Fitting an antibody to a bacterial RelE/ParE toxin

An arginine stands out from one helix of this target, a bacterial RelE/ParE family toxin from a type II toxin-antitoxin system. Around it lies a mostly helical surface of lysines and hydrophobic side chains. The binder is an antibody Fv, numbered sequentially along each chain. All structures and binding effects here are computed, not measured.

Target: MKIIYKDTFVERFEKQLKYIAKNNPKSARKLKSELLQRIKSIPENPYLFRKSIYFENDSIRDLVHKGYTIVFRIHENQIELFGFIRFQEKPTD

Starting binder: VH: QVQLQQSGSELVRPGASVKLSCKASGYYFLAADMHWVKQRPGQGLEWIGTIDPMLGVTYYDEKFKNKATLTVDTSSSTAFMQLSSLTSEDSAVYFCTRGDDGDGYSYEFEYWGQGTLVTVSA VL: QAVVTQESALTTSPGETVTLTCRSSTGAVGKGQYANWVQEKPDHFFTGLIGDTSNRFPGVPARFSGSLIGHKAALTITGAQTEDESVYFCALSSDNYHVFGGGTKLTVL

Co-folded model of the target and the binder:
């Protein structure tokens, strides 16, 4: 399966990682690497990822990592990354 | 198809600077680190440095940290290396090369540019 | 920093198994340090063969394998072919820093 990086994902992903890198370049590089590694694993079994909590569509899934959510669509032979969301505040924190 | 297209050969004088380019295509440019490598005639390879094109973070071999400066232009998917204060020891072929676009710490030097010959001559 | 050492030259014959080695002056190749293997063909045509010590890149023939032998990285060609006559470079990588070996000229007679 081919991975497609939509502009709506790329722009948010880049912006967030650049924001982190201003004060923590090492942490930003680590997070970038971890997220990209998780993304590259999606095609192995894309339906093992949770159904997206943001959309009513069983083909849209969430990849959750360290308070970030990557939203992707499973479509034919493609994994389409189109969303990147930061959970900024939690009730218990 | 991953392609790394490098700029043409350079003939320059000692003490000058030169800026080499490497235009990338066929992959998510911001995902993979870009490396620069030097090869002098009849000698092996020397790693010069690496740039993370998304974050602008750079790493240099100690020998080159006052010689080379790595930059990118993300809008054109192009990496650059500027070499300063050129001497005859800087005469070499220079390559850009990248690793896998999924986990940039484990797979390095997978795809290579064609090289740029730099000749430093009085 | 580290010096990476490879055999300067090796000779083999078609159908034979040959092993190239790569060692670091700073100790064992292994956890925290990994090997990349690169082939140079005539006219400065470089291509990657192996990353992360043992992972063959797509399109690289199955006769090429990477491993650790003792404290060294190793590139093994099982059933060498005449087109495998090339220079092979090892690069050892750690913490975003990389060091190339001097390269091994492989002759296949």
């Amino acid at each position: 399966m081919k991975i497609i990086y939509k502009d709506t994902f790329v722009e948010r992903f880049e912006k967030q990682l650049k924001y982190i890198a201003k004060n923590n370049p090492k942490s930003a590089r680590k997070l970038k690497s971890e997220l990209l590694q998780r993304i590259k694993s999606i095609p192995e079994n894309p339906y093992l990822f949770r159904k997206s909590i943001y959309f009513e569509n069983d083909s849209i899934r969430d990849l959750v990592h360290k308070g970030y959510t990557i939203v992707f669509r499973i479509h034919e032979n493609q994994i389409e990354l189109f969303g990147f969301i930061r959970f900024q505040e939690k009730p218990t924190d | 198809q991953v392609q790394l297209q490098q700029s043409g050969s350079e003939l320059v004088r000692p003490g000058a600077s030169v800026k080499l380019s490497c235009k990338a295509s066929g992959y998510y440019f911001l995902a993979a680190d870009m490396h620069w490598v030097k090869q002098r005639p009849g000698q092996g390879l020397e790693w010069i440095g690496t740039i993370d094109p998304m974050l602008g973070v750079t790493y240099y071999d100690e020998k080159f940290k006052n010689k080379a400066t790595l930059t990118v232009d993300t809008s054109s998917s192009t990496a650059f290396m500027q070499l300063s204060s050129l001497t005859s020891e800087d005469s070499a072929v220079y390559f850009c090369t990248r690793g896998d676009d999924g986990d940039g710490y484990s797979y390095e030097f997978e795809y290579w540019g064609q090289g740029t010959l730099v000749t430093v001559s009085a | 920093q580290a010096v990476v050492t490879q055999e300067s030259a090796l000779t083999t014959s078609p159908g034979e198994t040959v092993t190239l080695t790569c060692r670091s002056s700073t100790g064992a190749v292994g956890k925290g340090q990994y090997a990349n293997w690169v082939q140079e063909k005539p006219d400065h045509f470089f291509t990657g063969l192996i990353g992360d010590t043992s992972n063959r890149f797509p399109g690289v023939p199955a006769r090429f394998s990477g491993s650790l032998i003792g404290h060294k990285a190793a590139l093994t060609i099982t059933g060498a072919q005449t087109e495998d006559e090339s220079v092979y470079f090892c690069a050892l990588s750690s913490d975003n820093y990389h060091v190339f070996g001097g390269g091994t000229k492989l002759t296949v007679l």

That arginine, target Arg29, starts out salt-bridged to heavy Asp33 and Asp52 and hydrogen-bonded to heavy Tyr59 and light Asn96. Each trial makes one or more swaps in the parent, the best design so far, and is compared with it.

What does heavy Tyr28Val do? The tyrosine, in the first heavy loop, rests against target Tyr5 and Val10.

Prediction: The complex is strongly destabilized. Valine touches target Tyr5, Phe13 and Glu14 but loses Val10, and the binder shifts, breaking the salt bridges from heavy Asp33 to target Arg29 and heavy Asp52 to target Lys32. The ring probably helps seat the whole loop.

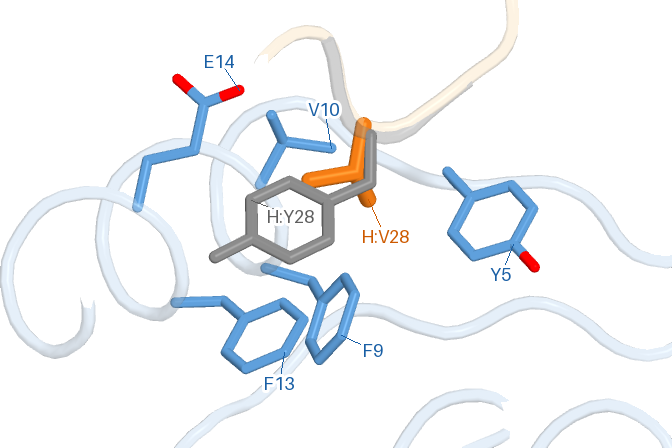
Heavy Tyr28Val near target Tyr5, Val10, Phe13 and Glu14, with the old side chain gray, the new one orange and the target blue. Only one of the repeated predictions is pictured each time, with dashes for its possible hydrogen bonds; the text goes by what most predictions agree on, which may be fewer bonds.

How about heavy Met34Ile? This methionine, in the same loop, makes no lasting contact with the toxin.

Prediction: The rank is about the same. Isoleucine makes none either, so the interface seems indifferent to this hydrophobic exchange.

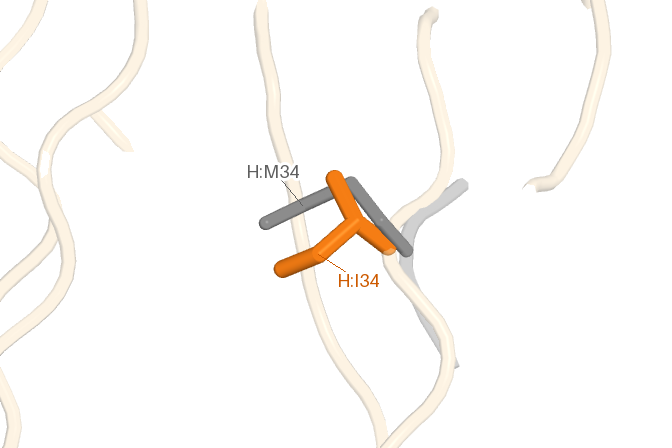
Heavy Met34Ile, with no target residue near enough to draw.

What happens with heavy Tyr105His? This third-loop tyrosine hydrogen-bonds to the backbone of target Arg29 and leans on Ser33.

Prediction: Modelled affinity holds steady. The smaller histidine keeps neither contact, which suggests they contribute little.

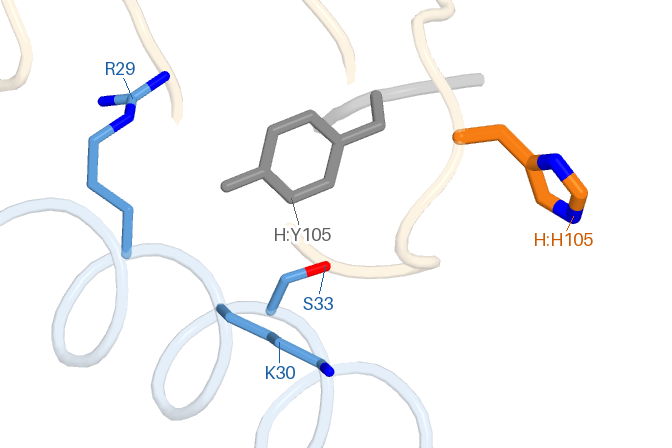
Heavy Tyr105His beside target Arg29, Lys30 and Ser33.

And heavy Tyr105Pro, which replaces the same side chain that meets target Arg29 and Ser33?

Prediction: Again the design ranks level with the parent. Proline has no steady hold on the target, further evidence that the tyrosine is dispensable.

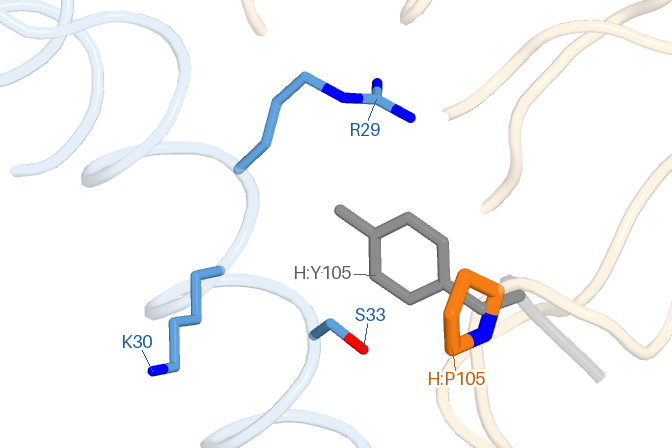
Heavy Tyr105Pro beside target Arg29, Lys30 and Ser33.

What comes of heavy Asp101Leu? The aspartate, like its neighbor heavy Asp100, forms a salt bridge with target Lys40.

Prediction: The modelled interaction gets stronger, and this design becomes the parent. Leucine lies against Lys40, whose long hydrocarbon stem can suit a nonpolar partner, while heavy Asp100 still pairs with its charge. A second acid may have been redundant. Elsewhere, heavy Tyr28 gains a hydrogen bond to target Glu14, and the heavy Leu30 backbone loses one to target Lys32.

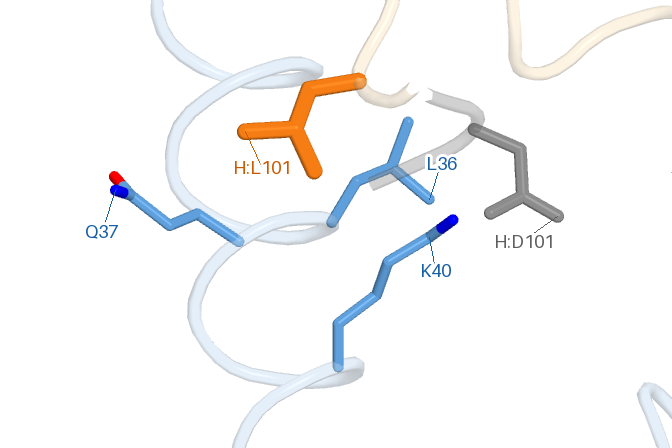
Heavy Asp101Leu with target Leu36, Gln37 and Lys40.

How does heavy Tyr28Phe fare? The tyrosine now has that bond to target Glu14 as well as its contacts with Tyr5 and Val10.

Prediction: Predicted affinity rises, and the swap is carried forward. Phenylalanine gives up the hydrogen bond, keeps Tyr5 and Val10, and reaches target Leu36. Heavy Leu30 leaves target Glu14 and regains its backbone bond to Lys32. This hydrophobic patch appears to prefer a ring without the hydroxyl.

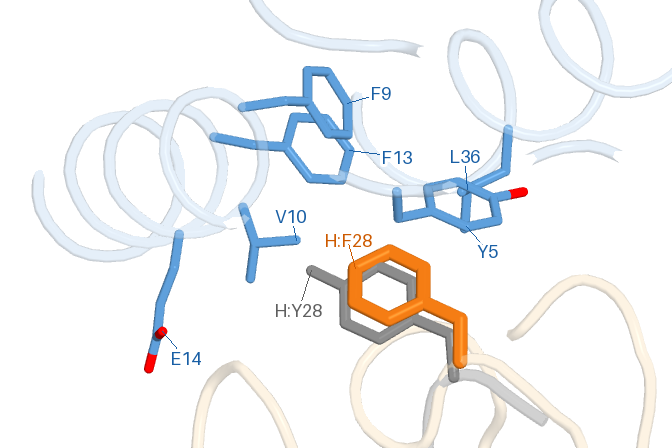
Heavy Tyr28Phe among target Tyr5, Val10, Glu14 and Leu36.

What about heavy Asp103Val? The aspartate only grazes target Arg29 and Ser33.

Prediction: By the model, binding is about as likely as before, so the parent stays. Valine settles against target Gln37, and the backbone bond from heavy Gly102 moves from target Arg29 to Ser33. The loop seems to trade one arrangement for an equivalent one.

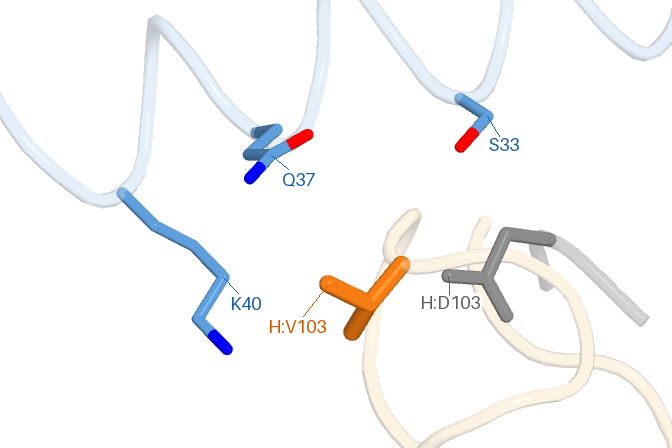
Heavy Asp103Val near target Ser33, Gln37 and Lys40.

Where does heavy Phe28Ile lead? The ring sits against target Tyr5, Val10 and Leu36.

Prediction: The design ranks far lower. Isoleucine retains only Tyr5. Like valine, it is hydrophobic but branches close to the backbone, and it probably cannot span the patch as a flat ring does.

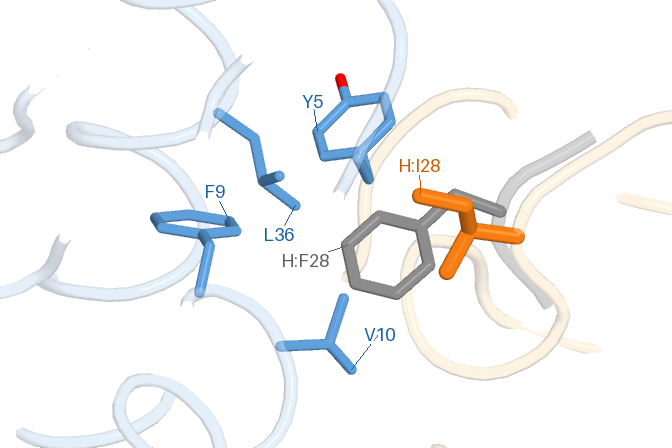
Heavy Phe28Ile with target Tyr5, Val10 and Leu36.

What does heavy Gly102Ser change? The glycine bonds to target Arg29 through its backbone.

Prediction: The modelled interaction is essentially unchanged, and glycine stays. Serine keeps that bond, and also touches and hydrogen-bonds to target Lys32. The added contacts don't explain the flat result.

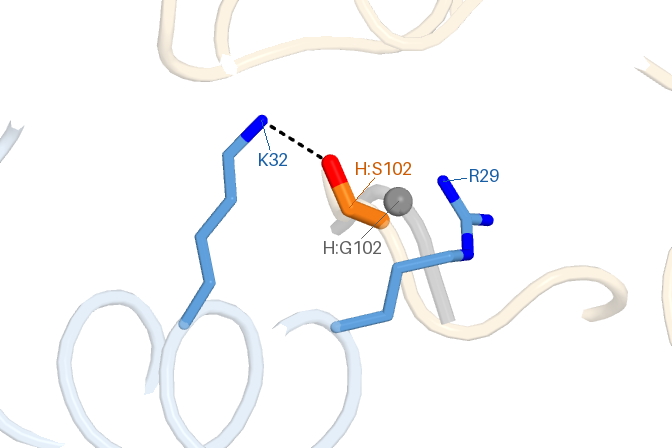
Heavy Gly102Ser next to target Arg29 and Lys32.

What follows from heavy Asp100Glu/Asp103Gly/Gly104Glu? Asp100 pairs with target Lys40, while the other two brush target Arg29, and Asp103 also Ser33.

Prediction: The trio ranks alongside the parent and is not kept. Glutamate preserves the Lys40 salt bridge, the other new residues just skim target Ser33, and the heavy Gly102 bond again moves to Ser33. Either acid seems able to serve at heavy 100.

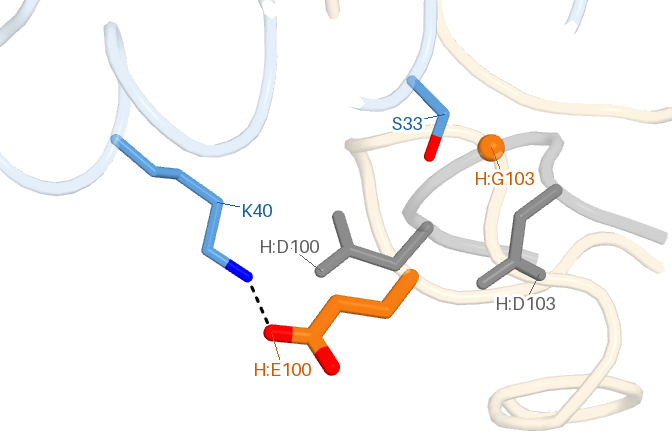
Heavy Asp100Glu and Asp103Gly with target Ser33 and Lys40.

What about heavy Asp52Glu/Leu55Ser together with light Asn96Pro? Heavy Asp52 bridges target Arg29 and Lys32, heavy Leu55 covers target Leu17, Lys18, Ala28 and Arg29, and light Asn96 hydrogen-bonds to Arg29.

Prediction: By the model, this variant is much less likely to bind, and it has no reliable placement on the toxin. Lengthening an acid, removing a hydrophobic cover and deleting a polar partner could each disturb the Arg29 site, but their effects cannot be separated.

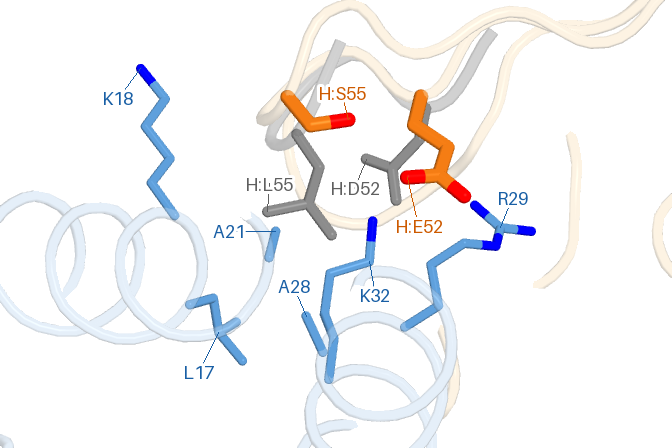
Heavy Leu55Ser and Asp52Glu with target Leu17, Lys18, Ala28, Arg29 and Lys32.

How does heavy Val57Lys turn out? This second-loop valine rests on target Arg29.

Prediction: Computed affinity falls sharply. Lysine finds no stable contact. The likely cause is lost nonpolar packing, along with a positive charge placed beside the arginine.

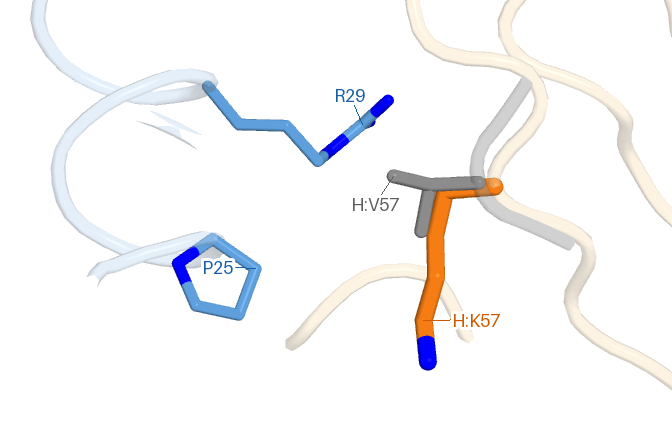
Heavy Val57Lys near target Pro25 and Arg29.

What is the effect of heavy Asp52Val/Tyr59Arg/Leu101Met? Asp52 pairs with target Arg29 and Lys32, Tyr59 lies against Arg29 and hydrogen-bonds to it, and Leu101 touches target Gln37 and Lys40.

Prediction: The swaps are predicted to destabilize the complex severely, leaving its geometry uncertain. Removing an acid and adding a base near Arg29 plausibly spoils the charge match, though no single swap can be blamed.

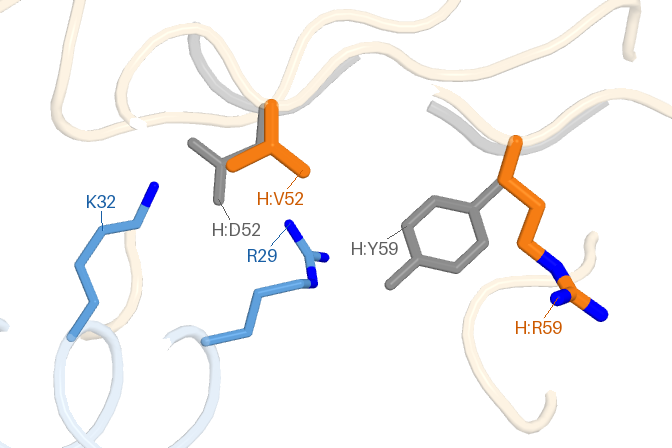
Heavy Asp52Val and Tyr59Arg with target Arg29 and Lys32.

What does heavy Asp33Tyr bring? The aspartate makes a salt bridge to target Arg29.

Prediction: The modelled interaction gets much weaker. Tyrosine touches and hydrogen-bonds to Arg29, which also picks up light Asp95 and the heavy Asp103 backbone. But the arginine loses heavy Asp52, Leu55 and Gly102. The bulky, neutral ring probably displaces it from a better fit.

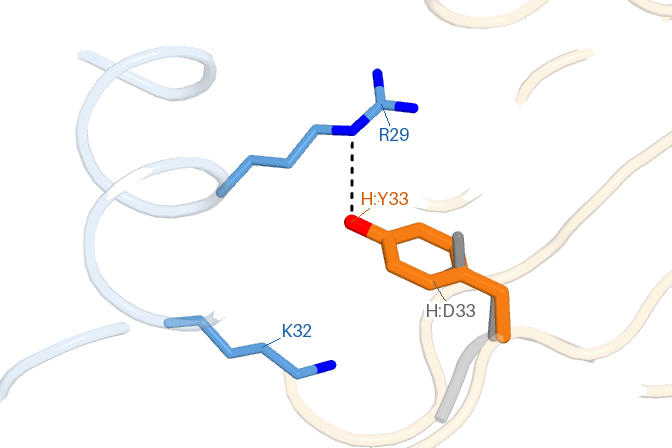
Heavy Asp33Tyr beside target Arg29 and Lys32.

How does heavy Val57Leu/Asp103Pro/Gly104Ser compare? Val57 rests on target Arg29, Asp103 grazes Arg29 and Ser33, and Gly104 grazes Arg29.

Prediction: The design ranks higher, and all three swaps are kept. Leucine holds Arg29 and extends to target Pro25, proline meets target Gln37, and serine makes no lasting contact. Heavy Gly102 loses its bond to Arg29. Wider nonpolar coverage or a stiffer third loop may help, but no swap can be credited alone.

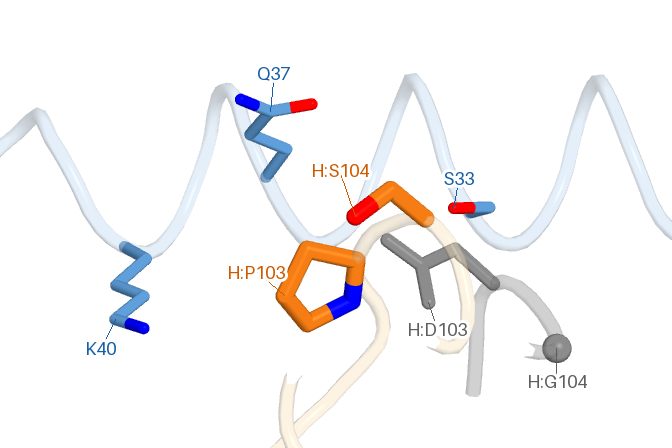
Heavy Asp103Pro and Gly104Ser near target Ser33, Gln37 and Lys40.

That design is the best overall, carrying heavy Tyr28Phe/Val57Leu/Asp101Leu/Asp103Pro/Gly104Ser. It ranks far above the start, and its interface is confidently modelled.

Final binder: VH: QVQLQQSGSELVRPGASVKLSCKASGYFFLAADMHWVKQRPGQGLEWIGTIDPMLGLTYYDEKFKNKATLTVDTSSSTAFMQLSSLTSEDSAVYFCTRGDLGPSYSYEFEYWGQGTLVTVSA VL: QAVVTQESALTTSPGETVTLTCRSSTGAVGKGQYANWVQEKPDHFFTGLIGDTSNRFPGVPARFSGSLIGHKAALTITGAQTEDESVYFCALSSDNYHVFGGGTKLTVL

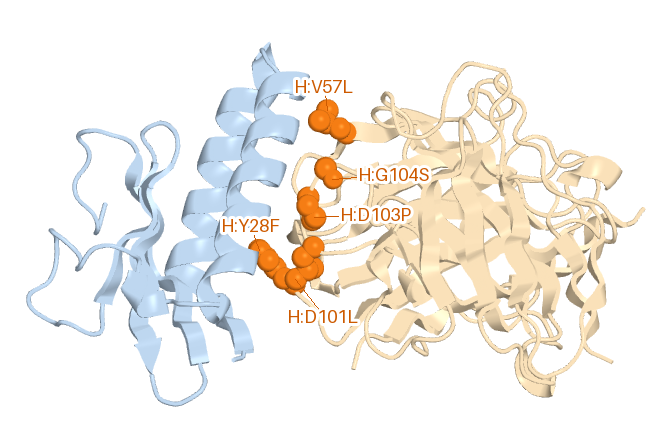
The final complex, with the target pale blue, the binder pale orange and the changed side chains as orange spheres.

The predictions favor a binder built around target Arg29: aspartates at heavy 33 and 52, with hydrogen bonds from heavy Tyr59 and light Asn96. Of these, only Asp33 is tested alone. Nonpolar side chains at heavy 54, 55 and 57 cover the adjoining surface, from target Phe13 and Leu17 to Pro25. Heavy 28 does best with an aromatic ring, preferably phenylalanine, against target Tyr5 and Val10.

At target Lys40, an acid at heavy 100 appears sufficient. Leucine is favored over aspartate at heavy 101, although it shows no steady contact in the final model. Heavy 102 to 105 tolerate varied swaps. The predictions argue against valine or isoleucine at heavy 28, a bulky ring in place of heavy Asp33, and positive charge beside target Arg29.